The target was a DUF3870 domain-containing protein from Synergistales.

Target sequence: MGENTVFLAAYARLPQDIAAYGLYKSVGVYAEVEVDTGVIIEADVSFYSQVSINMIRAILKGKNIVLDREVILKAFESRYWGGGRKAVITAVKRLFERYDEVMEQLERDPIPDLTDEYRL

Starting minibinder sequence: FRAAERIIELIGALGEVQRAVDAAKAAGNTEAYKRYLKFYKRLYKRILQRIERFTKFLRENLQ

Structure prediction before any mutation:
Amino acid sequence: MGENTVFLAAYARLPQDIAAYGLYKSVGVYAEVEVDTGVIIEADVSFYSQVSINMIRAILKGKNIVLDREVILKAFESRYWGGGRKAVITAVKRLFERYDEVMEQLERDPIPDLTDEYRL
Amino acid sequence: FRAAERIIELIGALGEVQRAVDAAKAAGNTEAYKRYLKFYKRLYKRILQRIERFTKFLRENLQ
């Protein structure tokens, strides 16, 4: 993983009926994102069905995590009718926020290239 | 050299972001406008940083 991509993860509680109070499951949405352009290179989800995973990846992969937020959310709203639909959409919204937070952090961090630091 | 090609690619991406900024402004979408403008400024800064590193590389390899 060079300086060109970052790994992002975001989570949401599954909005299912809670049979036992206090216990709930979460869904994780994951992305490898090109730092400079915001292009989603890879995407994944902590779900169990390969069909659900493939749909979530198909919606996310190749999209721009900054410019395509509405397009992504509308795609989930129209195409993803599987279990945990609301939680997936929430996790995706949190993934967008995660990108913003991480980019702010990276702008403050030392240059990630250890070779440049070594030259000092 | 790969570094020069990357800079050209990023300049193209900056153009796409510029169009998104303009569209958000024209639509009166203040939240998107602010977000896209911040993204534009960040990408612009990264392009300048890559140009600086490329220029440094050229200077060092000429000596």

All structures and binding effects described here were predicted by computation, and none was measured.

The first mutant, K56R in the binder's second helix, was best thought of as neutral for predicted binding. Neither it nor the starting design could be placed reliably on the target, so there were no contacts to explain the result. The start remained the running best.

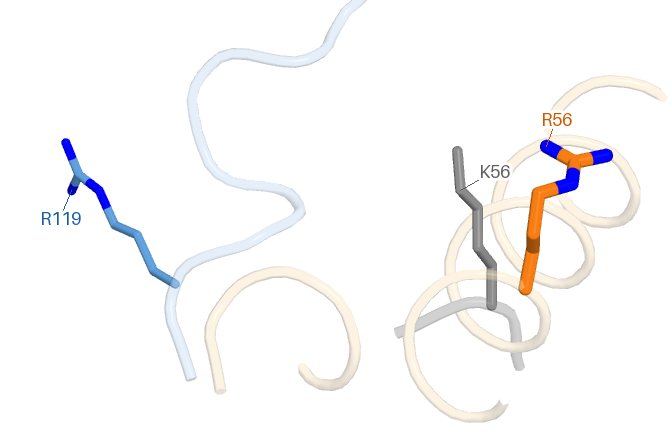
K56R near target R119, with the old side chain in gray, the new one in orange and target residues in blue. Each close-up shows one of several predicted models, with close polar atoms joined by dashes; the text goes by what most predictions agree on, which may be fewer bonds.

Our model estimated that E60R, further along the second helix, left binding about the same. Reversing this charge produced no trustworthy pose, and the substitution was dropped.

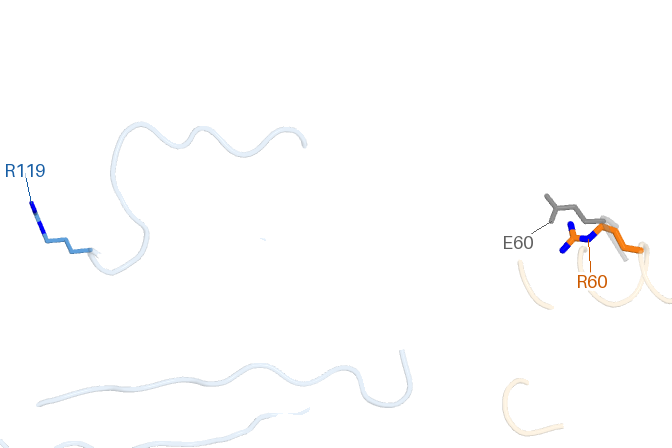
E60R, shown with target R119.

L10F, in the first helix, made the binder less sticky toward the target in the prediction and was not kept. An aromatic ring may have fitted less well than leucine, but with both poses uncertain, that was only a guess.

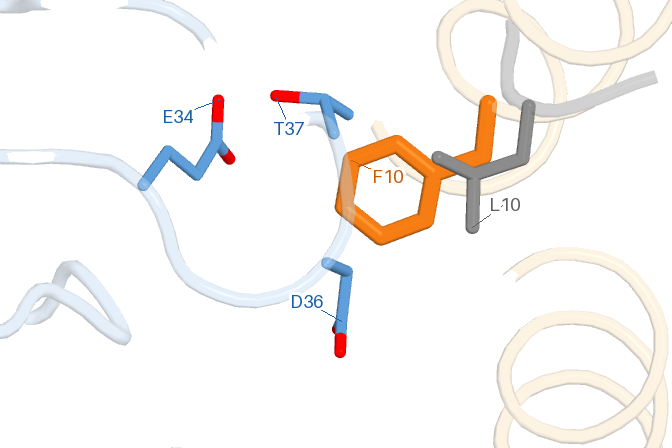
L10F, shown with target E34, D36 and T37.

The N29D/K38Y/K56L mutant was predicted to bind about as well as the running best. It added an acid to the loop between the helices and removed two lysines from the second helix. The binder still found no definite position, and none of the three was kept.

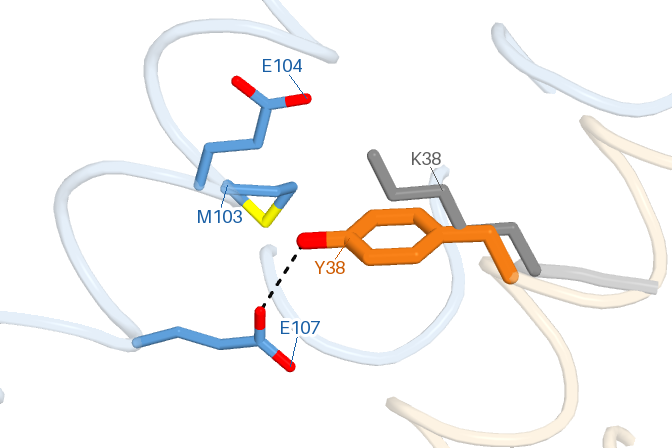
K38Y, shown with target M103, E104 and E107.

Following A20R in the first helix, the complex showed improved predicted binding, and the binder now had a credible pose. The arginine formed a salt bridge with target D68, lay against target L67 and hydrogen-bonded to the L67 backbone. Its length, charge and hydrogen-bond donors, all missing from alanine's side chain, probably suited a target loop with a leucine beside an acid. This mutant became the running best.

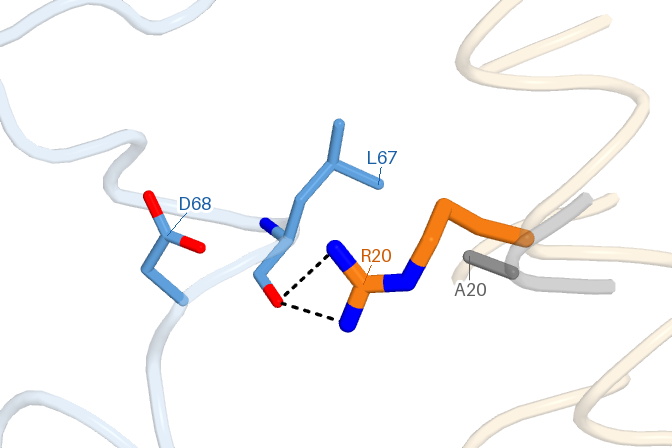
A20R, shown with target L67 and D68.

The complex with the F1H/F57I mutant was modelled as tighter than the running best, and both substitutions were carried forward. Both phenylalanines had rested on L120 in the target's C-terminal tail. At the binder's N-terminus, H1 made no lasting contact, while I57 in the second helix kept only the packing against target Y118. Lost contacts did not explain a gain, and neither substitution could be credited alone.

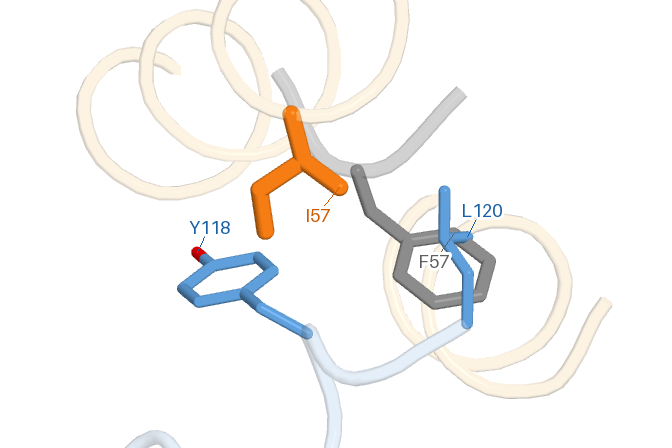
F57I, shown with target Y118 and L120.

R20S/R46Q/N61S amounted to a large downgrade in predicted binding and was discarded. The pose became uncertain. Binder R20 had held target L67 and D68, and R46 in the second helix had formed a salt bridge with target D36, whereas binder N61 had no stable partner. Losing the arginines was the likely cause, though their shares could not be separated.

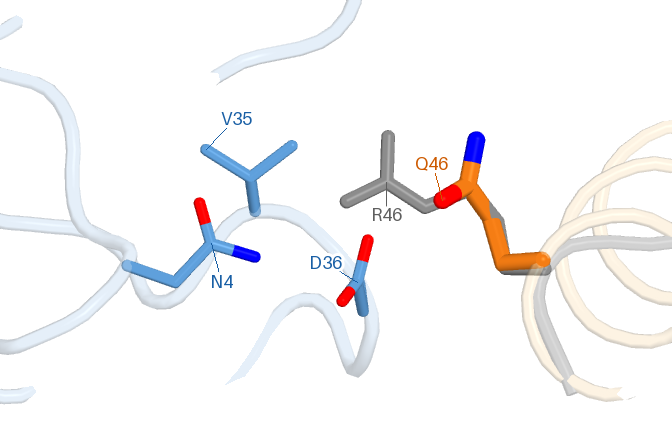
R46Q, shown with target N4, V35 and D36.

By our model's estimate, F39L in the second helix hardly changed binding. Leucine kept the ring's packing against target V66 and L67 but lost target T37. Elsewhere, salt bridges appeared from binder R6 to target E3 and from binder R46 to target D113. A smaller hydrophobic side chain seemed adequate here, but the running best retained F39.

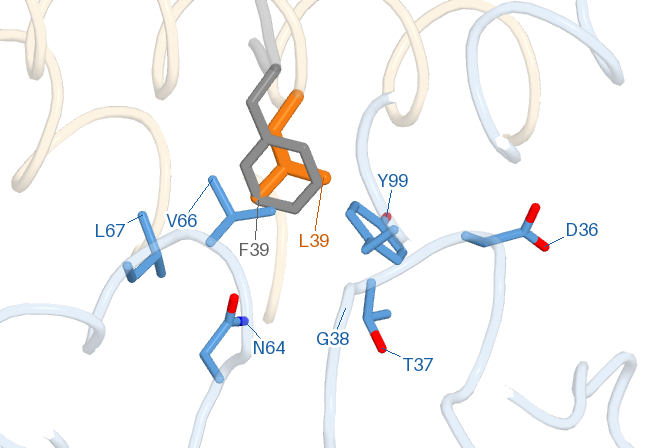
F39L, shown with target residues including T37, V66, L67 and Y99.

R53F, also in the second helix, left the modelled binder about as sticky as before and was not adopted. The arginine had no consistent contact, and the phenylalanine only grazed target R119, which suggested a position at the margin of the interface.

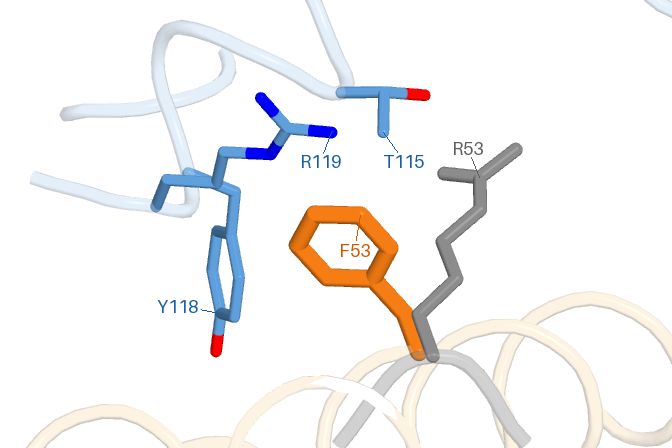
R53F, shown with target T115, Y118 and R119.

The R2F/A3M/R6K mutant was predicted to bind the target better and became the running best. Binder position 2 traded packing on target M1 for a light touch on target R119. At the start of the first helix, A3 had only brushed target E117, whereas M3 made a backbone-to-backbone hydrogen bond with R119. Binder K6 preserved the salt bridge to target E34, and binder F54 and L58 gained packing against target L120. Together, the substitutions appeared to seat the target's tail more snugly.

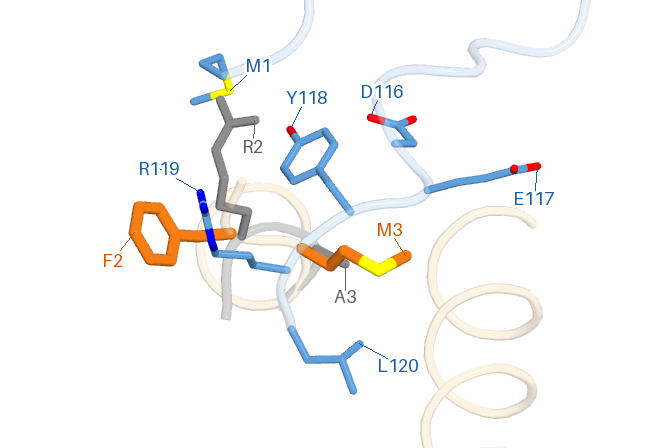
A3M and R2F, shown with target M1 and the stretch from D116 to L120.

After H1M, the complex showed essentially unchanged computed binding. Binder H1 had skimmed target Y118 and R119, and the methionine merely skimmed the target's own M1 instead. Neither seemed to contribute much, and H1 stayed.

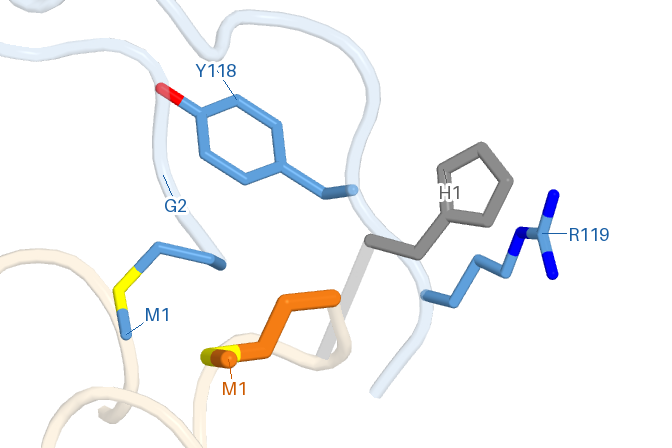
H1M, shown with target M1, G2, Y118 and R119.

The H1F mutant was expected to bind about as tightly as the running best and was not kept. Restoring the original phenylalanine replaced the histidine's glancing contacts with packing against target L120. That contact apparently added little, perhaps because the end of a chain tends to be mobile.

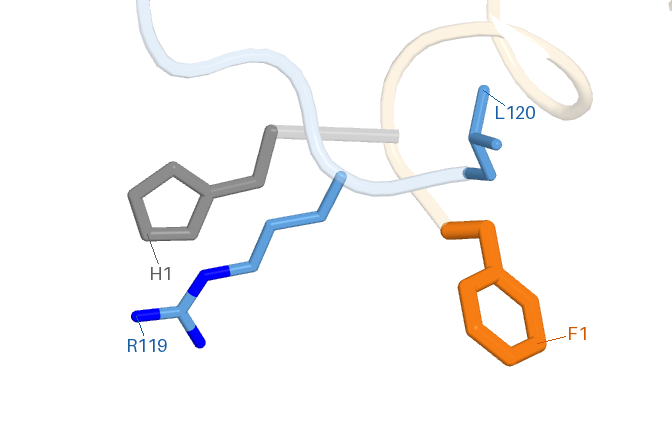
H1F, shown with target R119 and L120 and with the old binder laid onto the new pose.

H1Q/K6N/N61L was a predicted downgrade to binding and was set aside. Binder N6 lay against target M1, giving up the lysine's salt bridge to target E34. Binder Q1 just reached target L120, while L61 lost the asparagine's faint contact with it. The hydrogen bond from binder M3 to target R119 and the packing of binder I57 on L120 also disappeared. The missing charge and looser tail were plausible causes, but no substitution was isolated.

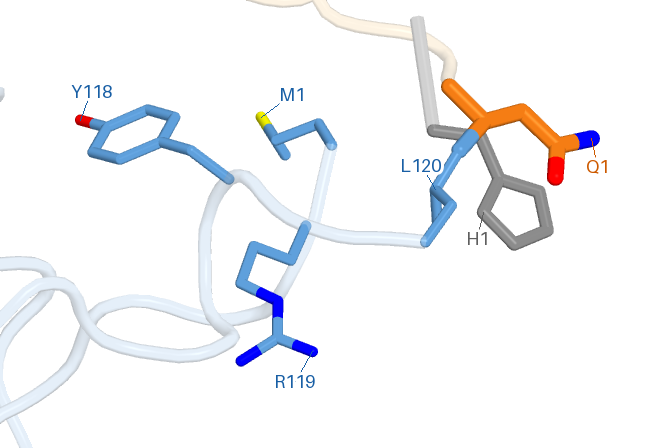
H1Q, shown with target M1, Y118, R119 and L120.

Our model estimated that H1R/R20I sharply diminished binding, so neither was kept. No dependable pose remained. Isoleucine could supply neither the salt bridge to target D68 nor the side-chain hydrogen bond to the backbone of target L67. Since binder position 1 had tolerated other residues, the loss of R20 was the likelier cause, although H1R was not tested alone.

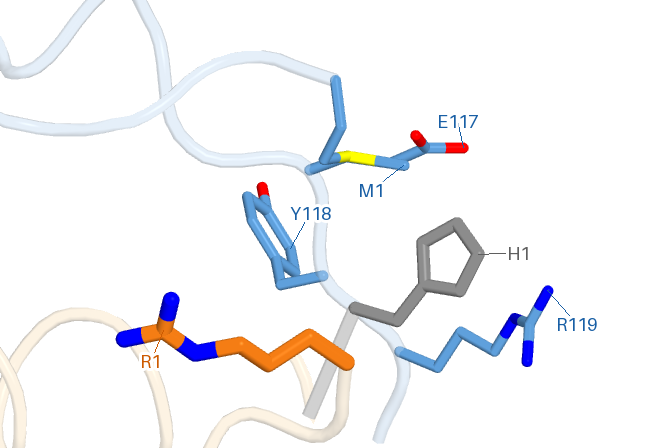
H1R, shown with target M1, E117, Y118 and R119.

Y36N, in the second helix, rendered the binder stickier in the prediction and joined the running best. The tyrosine had packed against target V66 and L67 and hydrogen-bonded to the L67 backbone, while asparagine kept only the L67 packing. However, binder L10 now met target D36, binder V17 met L67, and binder R35 hydrogen-bonded to the V66 backbone. The smaller side chain may have let both helices settle closer.

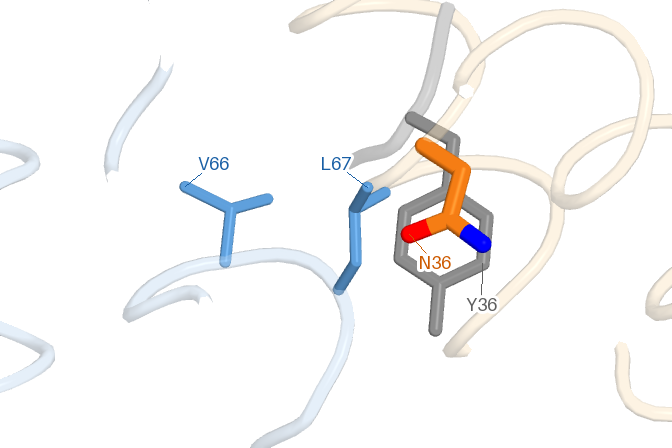
Y36N, shown with target V66 and L67.

The R35Y mutant, one position earlier in that helix, was predicted to bind far worse and was rejected. The arginine had lain against target V66 and R69, and with tyrosine the binder could no longer be placed reliably. Although R35 sat near the like charge of R69, its packing and its hydrogen bond to the V66 backbone probably outweighed any repulsion.

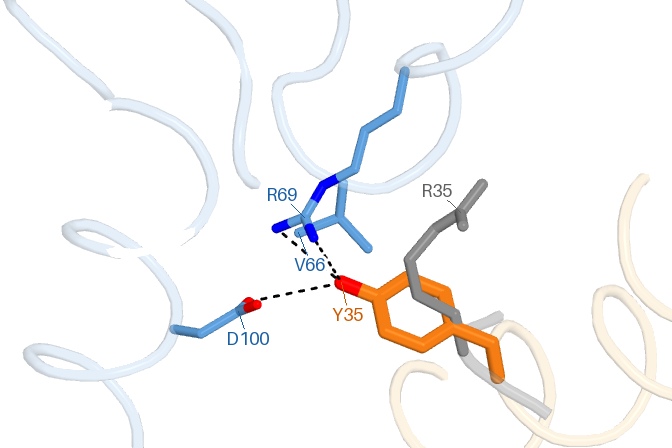
R35Y, shown with target V66, R69 and D100.

Following F39N, the modelled complex showed severely impaired binding, and F39 was retained. The ring had covered target T37, V66, L67 and Y99, whereas asparagine reached only V66. Given that leucine had been tolerated earlier, this largely nonpolar patch seemed to need a hydrophobic partner, though not necessarily an aromatic one.

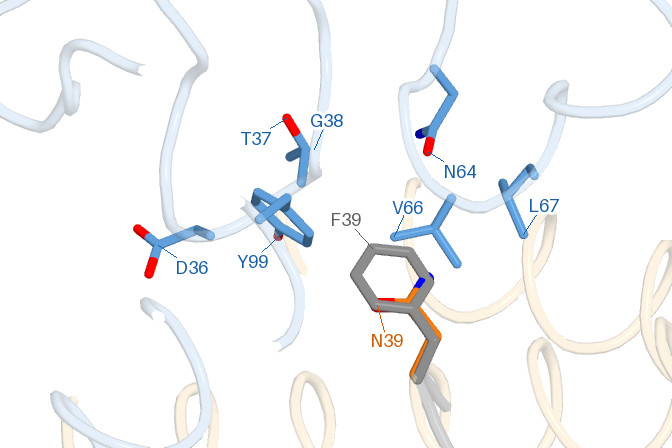
F39N, shown with target residues including T37, V66, L67 and Y99.

The complex with the L10A mutant was computed to be far less tight than the running best, so L10 stayed. The leucine had rested against target D36, while alanine scarcely reached target T37. Binder M3 also lost its hydrogen bond to target R119, and binder F39 its contact with target Y99. Leucine's bulk may therefore have supported the alignment of the wider interface.

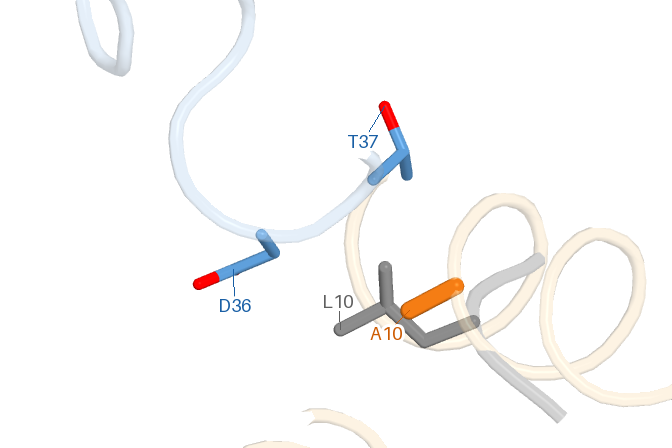
L10A, shown with target D36 and T37.

N36H/I57G came out as roughly neutral for predicted binding and was not carried forward. Binder H36 added packing on target V66 to that on L67. Binder G57 lost the isoleucine's contacts with target Y118 and L120, and binder M3 and F54 lost their hydrogen bond and packing, respectively, on the target's tail. Either a gain offset a loss, or these tail contacts mattered less than they appeared to.

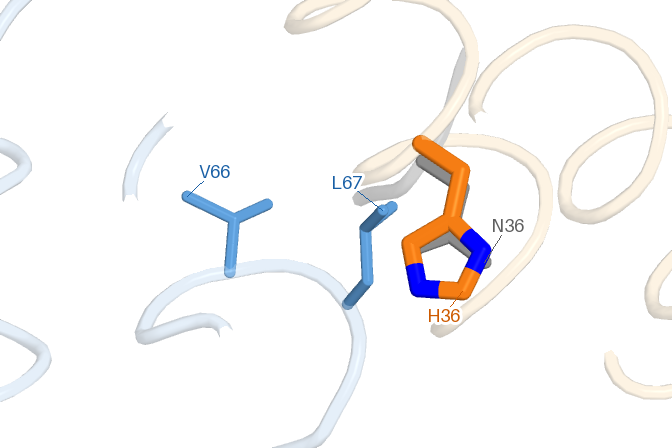
N36H, shown with target V66 and L67.

The best design overall was the one reached with Y36N, carrying F1H/R2F/A3M/R6K/A20R/Y36N/F57I. It was predicted to bind far better than the start, with a confidently modelled interface.

Final sequence: HFMAEKIIELIGALGEVQRRVDAAKAAGNTEAYKRNLKFYKRLYKRILQRIERFTKILRENLQ

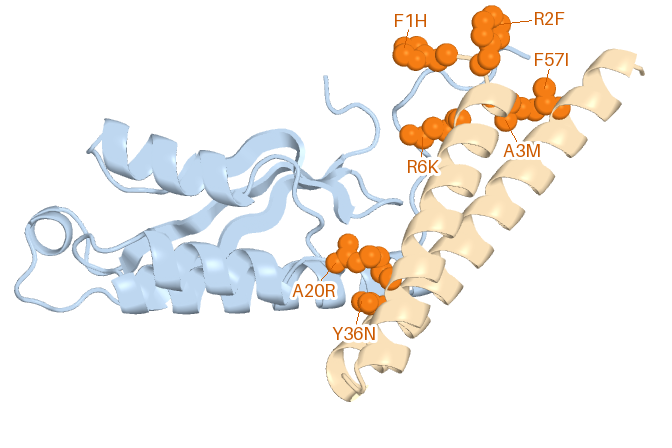
The whole final complex, with the target in pale blue, the binder in pale orange and the side chains that differ from the start as orange spheres.

The predictions chiefly favored a firm hold on the target loop from V66 to D68. On the binder, that meant arginine at 20 for target L67 and D68, arginine at 35 for the backbone of target V66, and a hydrophobic side chain at 39, either phenylalanine or leucine. Binder position 36 did better with asparagine than with bulky tyrosine. Position 10, against target D36, preferred leucine to alanine and, in the starting design, to phenylalanine.

Around this core, the favored design met the target's acids with positive charges: binder K6 with target E34, R46 and R50 with target D36, R50 also with target D113, K38 with target E104, and R42 with target E107. None of these pairs was tested in isolation. The target's tail, E117 to L120, lay against mostly hydrophobic binder residues, including F2, M3, F54, I57 and L58, though the evidence for its importance was mixed. Single substitutions at binder positions 1 and 53 made little difference.

The predictions argued against replacing binder R20 or R35, putting a small polar residue at 39, or shrinking L10. They also cautioned against judging a side chain by its own contacts alone, since a smaller residue could accompany a better fit elsewhere.